The surface that this nanobody covered on its target, a ribosomal protein S18 acetylase RimI-like enzyme from Paraburkholderia, spanned helices, neighbouring loops and the face of several strands. It mixed nonpolar patches with side chains of both charges.

Target sequence: MRRLQHSRVVKKRSRRDNRRQFLLALRTIIARRYLADMSAQLPDQRSGLTLRPAQPDDEAFLLELRKTTMTEHLARAGESTDDDAHRARLLHRYDAAQVVCIDGAPAGLLKAHRNDVEWFVVQLQIAPALQGRGIGEQALRTILRAAAAEALPVSLQVLKGNPAKRLYDRLGFEIVGEDQTQFHMRLAARAPAESEAERMSDKD

Starting nanobody: EVQLVESGGGLVQPGRSLTLSCAASGFTVSDTLVGWYRQAPGKQRELVAAIYLWKTLYADSVKGRFTISRDNAKNSIYLQMNSLRPEDTALYYCAAYLESDINRYWGQGTQVTVSS

Residues are numbered sequentially along each chain, not by an antibody scheme. Each variant was made from the best design so far, called the reference, and compared with it. All structures and outcomes were computed, and none was confirmed by experiment.

## Variant 1: W54Y

W54Y, in CDR2, was predicted to impair binding severely. W54 had made no stable contact with the target, yet with the smaller tyrosine the nanobody could not be placed reliably. The contacts did not explain the loss, although the tryptophan may have supported the shape of its loop.

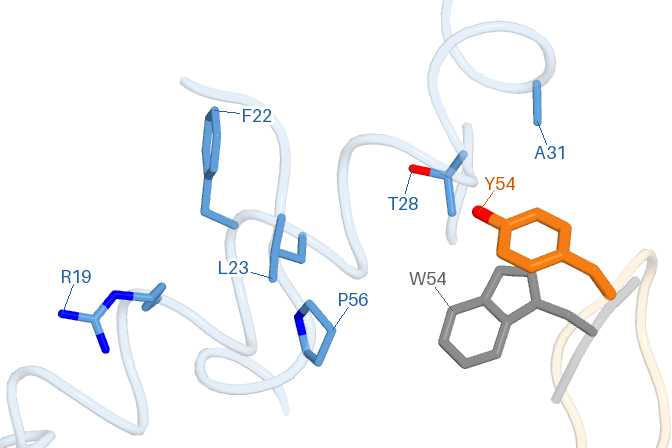
W54Y is shown with the old side chain in gray, the new one in orange, and target residues R19, F22, L23, T28, A31 and P56 in blue. In every panel, a dashed line is a polar contact in that particular model; the text follows the consensus of the predictions, so the two can differ.

## Variant 2: L57N/I102L/N103R

L57N/I102L/N103R was predicted to diminish binding sharply. In the reference, L57 of CDR2 lay against target R87 and A88. In CDR3, I102 touched target L74, E79 and Q182, while N103 hydrogen-bonded to target D179 and T181. The variant gave no dependable complex, and the effects of lost nonpolar surface, altered branching and added charge could not be separated.

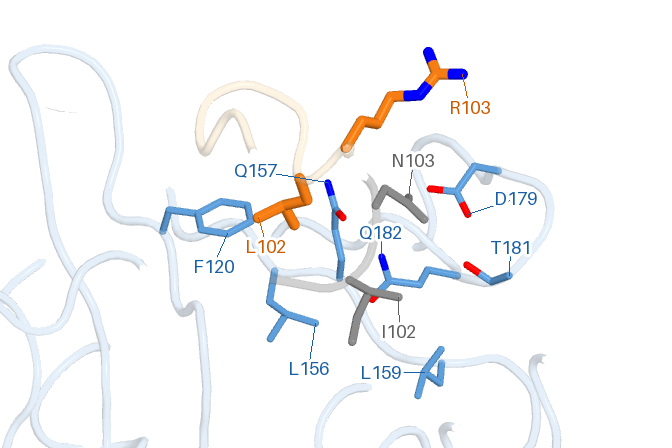
I102L and N103R are shown with target residues including L159, D179, T181 and Q182.

## Variant 3: Y52W/Y58R/L98I/I102L

Y52W/Y58R/L98I/I102L, spanning CDR2 and CDR3, was predicted to impair binding greatly. Y52 had rested on target L91 and hydrogen-bonded to target R93 and D95. Y58 only grazed target D84, L98 made a backbone hydrogen bond to target H92, and I102 lay by target L74. No credible binding mode remained. Tryptophan is bulkier than tyrosine and lacks its hydroxyl, which offered one possible cause.

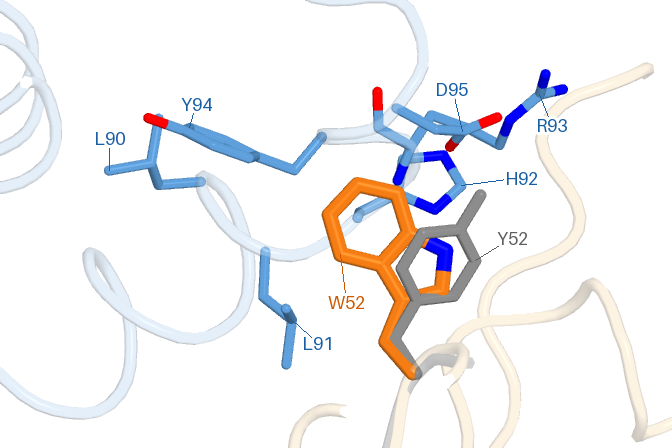
Y52W is shown beside target residues L90 through D95.

## Variant 4: D31S

D31S, in CDR1, was predicted to improve binding, and this variant replaced the starting design as the reference. Neither aspartate nor serine held a steady contact with the target, and binder N103 lost its hydrogen bond to target T181, so the contacts did not account for the gain. Removing a negative charge may have helped indirectly.

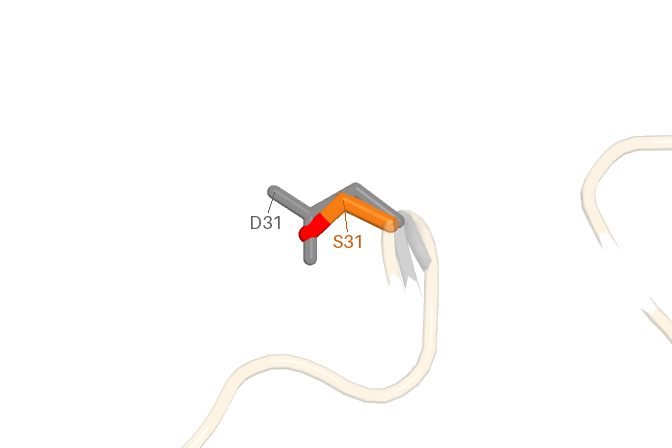
D31S is shown with no target residue near enough to be drawn.

## Variant 5: E99R/N103K/R104N

The CDR3 replacements E99R/N103K/R104N were predicted to diminish binding markedly. E99 had lain against target F120 and made a backbone hydrogen bond to target H92. N103 had hydrogen-bonded to target D179, and R104 had formed a salt bridge with target E79. With the loop's charges redistributed, the nanobody's position became uncertain, and no single replacement could be blamed.

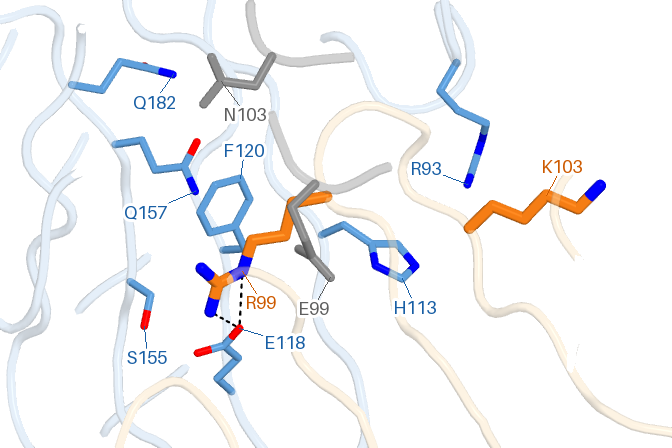
E99R and N103K appear with target residues including E118, F120, Q157 and Q182.

## Variant 6: Y97L/E99R/S100D

Y97L/E99R/S100D, all in CDR3, was predicted to boost binding and was carried forward with D31S. L97 packed against target H92, as tyrosine had. R99 kept the contact with target F120 and added a salt bridge to target E118. D100 retained serine's hydrogen bond to target Q182, packed against target F120 and Q157 instead of hydrogen-bonding to the latter, and gained a backbone hydrogen bond to target H92. Binder R104 lost its salt bridge to target E79.

A positive charge facing target E118 plausibly helped. However, E99R had also been present in variant 5, so any benefit apparently depended on its neighbours.

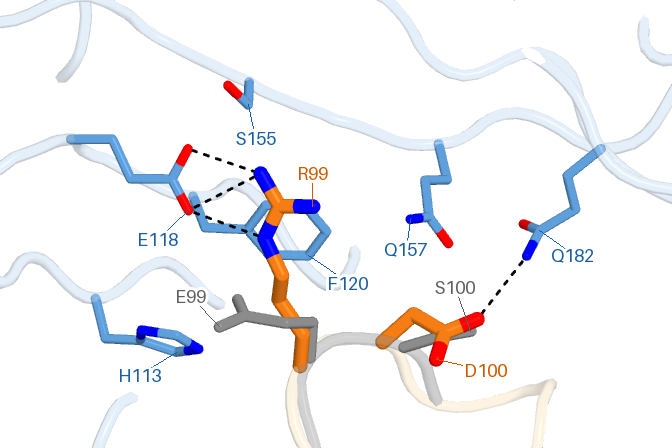
E99R and S100D are shown with target H113, E118, F120, S155, Q157 and Q182.

## Variant 7: L33A/L98I/R104N

L33A/L98I/R104N was predicted to impair binding heavily. In CDR1, L33 had covered target L91 and H92; alanine kept the histidine contact and added a backbone hydrogen bond there, but no longer reached the leucine. I98 preserved the backbone bond to target H92. N104 hydrogen-bonded to target E79 and removed a positive charge near target R89.

New contacts formed with target S80, A88 and R89, but binder Y52 and L53 stopped packing against target D95, and D100 lost its backbone bond to target H92. The lost packing may have outweighed the gains.

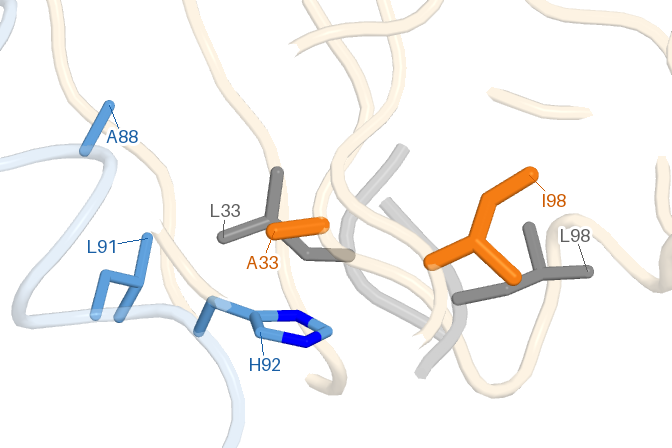
L33A and L98I are shown with target A88, L91 and H92.

## Variant 8: L33M/Y52R/L53I/R99L

Together, L33M/Y52R/L53I/R99L were predicted to diminish binding greatly. In the reference, L33, Y52 and L53 lined the target stretch from L91 to D95, while R99 paired with target E118. The variant had no well-defined placement. Leucine could not form that salt bridge, and arginine could not reproduce the tyrosine ring, so separate patches were probably disturbed at once.

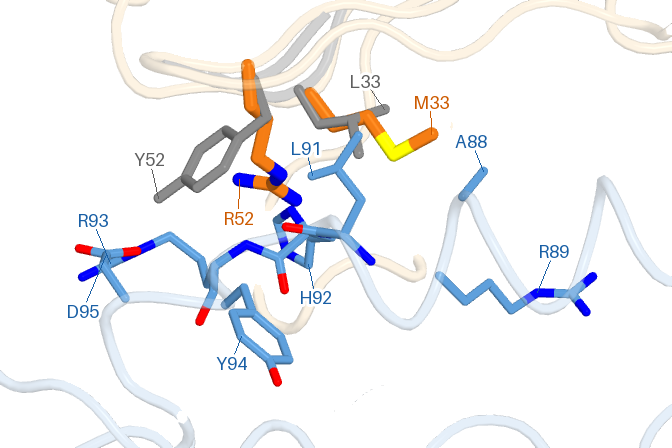
Y52R and L33M appear with target residues including L91, H92, R93 and D95.

## Variant 9: L33A/D100N/N103K

L33A/D100N/N103K was predicted to impair binding sharply. It shortened the side chain on target L91 and H92, neutralized the aspartate beside target F120, Q157 and Q182, and exchanged the hydrogen-bond partner of target D179. The modelled complex was too uncertain to reveal new contacts.

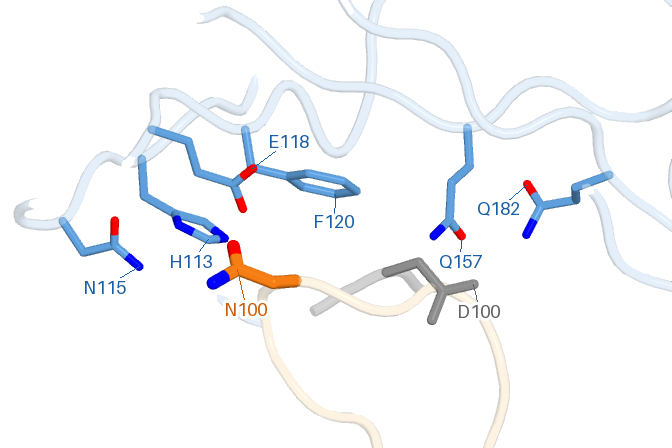
D100N is shown with target residues including E118, F120, Q157 and Q182.

## Variant 10: L33A

L33A alone was predicted to diminish binding severely. Without the leucine that had packed against target L91 and H92, no reliable complex emerged. The likely reason was that a methyl group could not fill the same space. This replacement could therefore have contributed to the losses in variants 7 and 9, though that did not clear their other replacements.

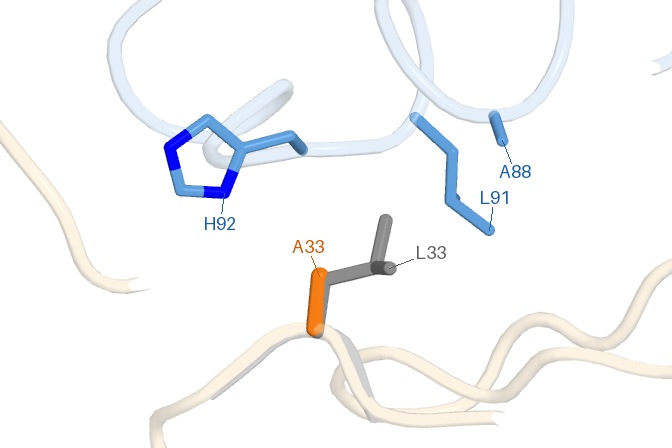
L33A is shown beside target A88, L91 and H92.

## Variant 11: L33Y/R99L/D101Y

L33Y/R99L/D101Y was predicted to impair binding strongly. D101 of CDR3 had formed a salt bridge with target R66, a hydrogen bond to target Q123 and a backbone bond to target R89, while touching target V122. The variant's placement was unresolved. It removed the charges facing target R66 and E118, and its large rings at positions 33 and 101 may have crowded the interface.

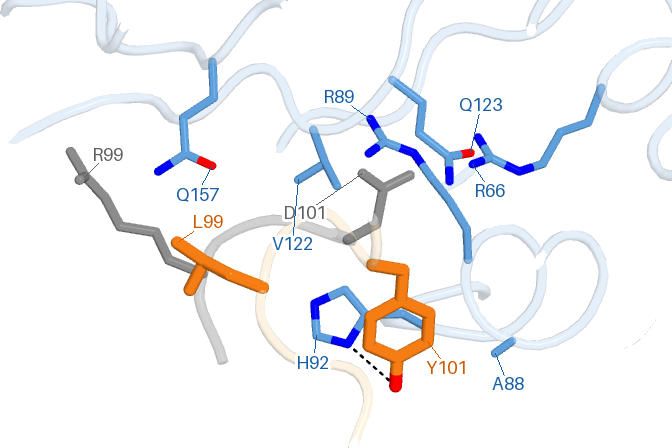
R99L and D101Y appear with target residues including R66, R89, V122 and Q123.

## Variant 12: N103K

On its own, N103K was predicted to diminish binding greatly. Asparagine had hydrogen-bonded to target D179, whereas lysine found no lasting partner. The nanobody shifted, and its L53 came away from target D95. A nearby opposite charge thus did not guarantee a salt bridge, perhaps because the longer side chain was poorly positioned in this loop.

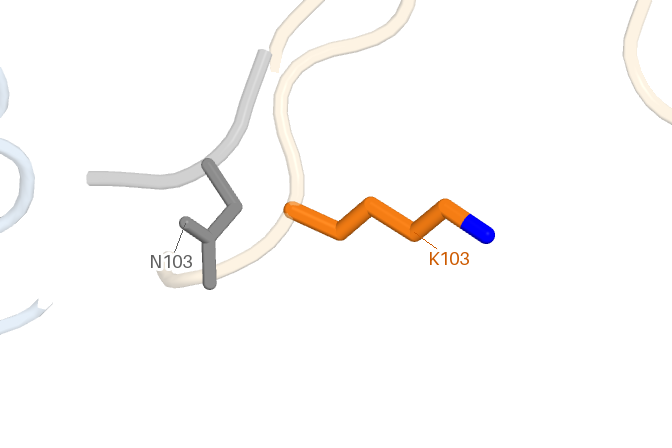
N103K is shown without target residues, none being close enough to draw.

## Variant 13: L33P/A59S/I102V

L33P/A59S/I102V was predicted to impair binding markedly. L33 had contacted target L91 and H92, A59 of CDR2 had only brushed target D84, and I102 had rested against target E79, R89 and Q182. No trustworthy arrangement was found. Proline restricts the backbone and removes its amide hydrogen, and valine offers less packing surface than isoleucine; either could have mattered.

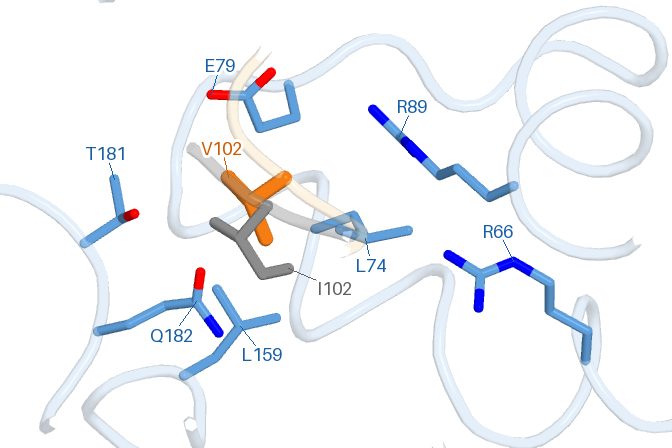
I102V is shown with target residues including L74, E79, R89 and Q182.

## Variant 14: L97K

The single replacement L97K was predicted to diminish binding steeply. Both tyrosine and leucine at this CDR3 position had packed against target H92, but lysine left the complex ill-defined. An uncharged side chain seemed to be preferred, possibly because burying a charge there was costly.

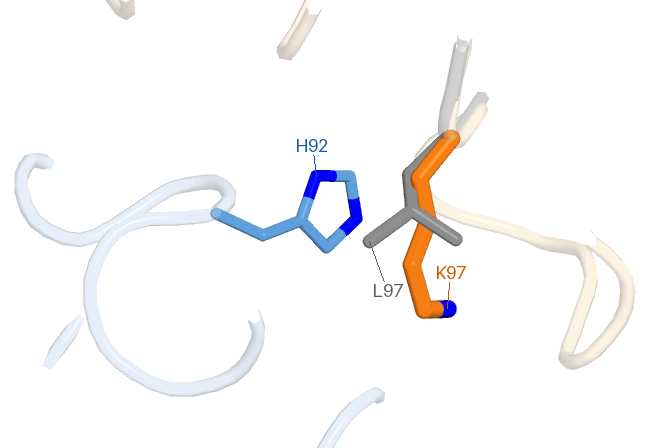
L97K is shown beside target H92.

## Variant 15: L33V/D101E/N103D/R104L

L33V/D101E/N103D/R104L was predicted to impair binding severely. R104L removed a like charge near target R89, but N103D introduced one where the binder had met target D179. Valine shortened the reach toward target L91, and glutamate lengthened the acid that had paired with target R66. With no reliable structure, these remained only candidate explanations.

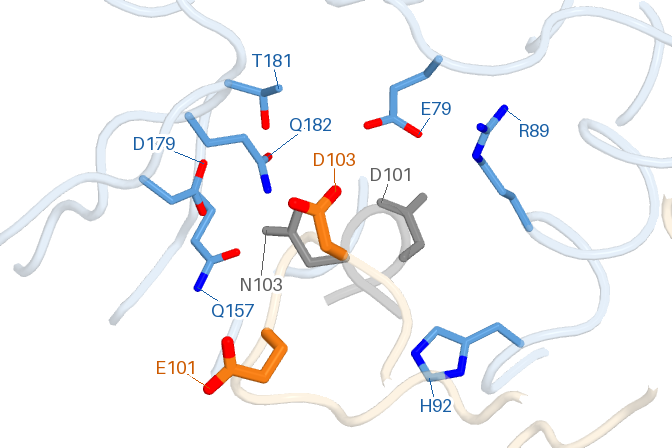
D101E and N103D appear with target residues including R89, H92, D179 and Q182.

## Variant 16: L97H/D101N/R104E

The CDR3 combination L97H/D101N/R104E was predicted to diminish binding heavily. It made the side chain on target H92 more polar, neutralized the partner of target R66 and reversed the charge near target R89. The nanobody had no convincing position. Loss of the salt bridge was a plausible cause but was not isolated.

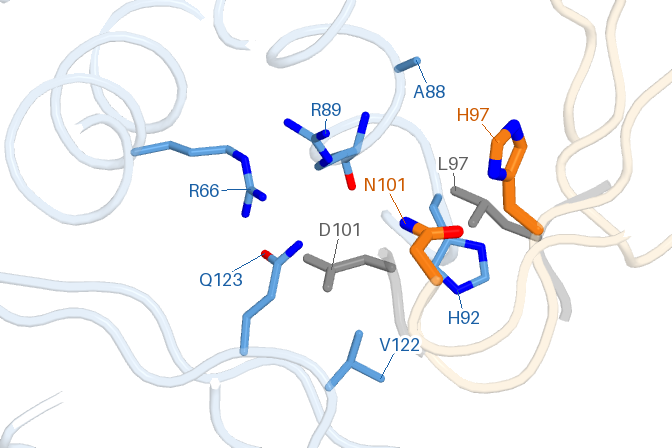
D101N and L97H are shown with target R66, A88, R89, H92, V122 and Q123.

## Variant 17: L33H/L97Q/R99K/D101Q

L33H/L97Q/R99K/D101Q was predicted to impair binding greatly. The leucines packed against target H92 gave way to polar residues, and the charge facing target R66 disappeared, although lysine preserved the charge that had faced target E118. New contacts could not be assigned with confidence, but poorer packing and charge pairing may both have contributed.

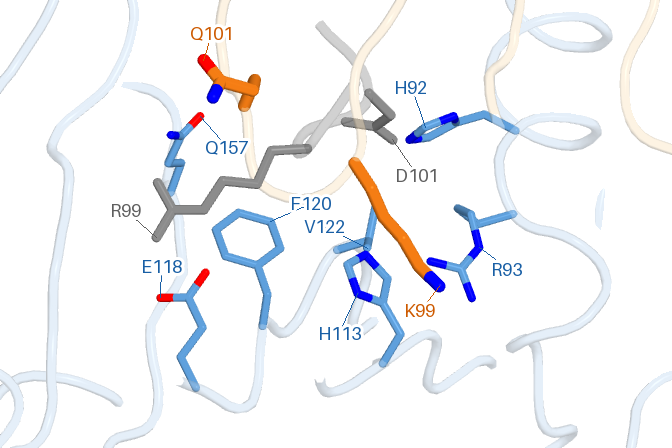
R99K and D101Q appear with target residues including H92, E118, F120 and V122.

## Variant 18: T32N/K55R/N103K/R104N

T32N/K55R/N103K/R104N was predicted to improve binding and became the reference. N32 in CDR1 lightly touched target H92, where threonine had made no stable contact. R55 in CDR2 kept lysine's salt bridge to target E59 and its packing on target L91. K103 turned the hydrogen bond with target D179 into a salt bridge, while N104 removed the like charge near target R89 and hydrogen-bonded to target E79.

Elsewhere, binder L33 gained packing on target A88 and a backbone bond to target H92, and framework Y37 met target S80. Binder Y52 and L53 lost their packing on target D95, and D101 its backbone bond to target R89.

N103K had been harmful alone, and even alongside R104N in variant 5. Its salt bridge here therefore probably depended on the wider set of replacements.

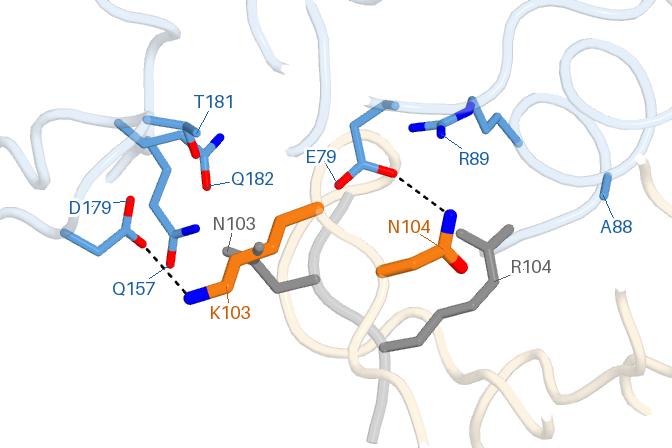
N103K and R104N are shown with target residues including E79, R89, D179 and T181.

## The resulting design

Variant 18 was the best design overall. It carried D31S/T32N/K55R/Y97L/E99R/S100D/N103K/R104N, which together were predicted to boost binding greatly over the start, with a confidently modelled interface.

Final nanobody: EVQLVESGGGLVQPGRSLTLSCAASGFTVSSNLVGWYRQAPGKQRELVAAIYLWRTLYADSVKGRFTISRDNAKNSIYLQMNSLRPEDTALYYCAALLRDDIKNYWGQGTQVTVSS

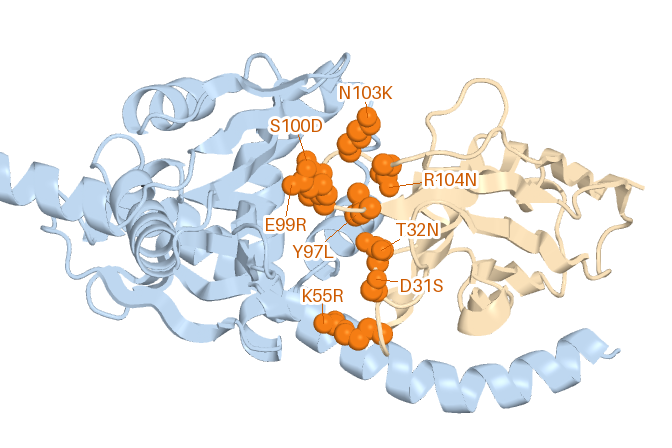
The whole final complex is shown with the target in pale blue, the binder in pale orange, and side chains that differ from the start as orange spheres.

The predictions favored a nonpolar core in which binder L33, L47, L57 and L97 covered the target region around A88, L91 and H92, with binder Y52 adding a ring and hydrogen bonds to target R93 and D95. Around this core they favored complementary charges: binder R55 against target E59, R99 against target E118, and D101 against target R66 and K111. Binder D100 supplied hydrogen bonds to target Q157 and Q182, and I102 supplied nonpolar packing on target M70 and L159. Binder K103 and N104 suited target D179 and E79, but were favored only in the final combination. Serine was preferred to aspartate at binder position 31, and tryptophan to tyrosine at 54, for reasons the contacts did not show.

The clearest changes to avoid were shrinking binder L33 to alanine, placing lysine at 97, and introducing N103K alone. Replacements of binder Y52, D101 and I102 were also disfavored every time, although they were only tested alongside other changes.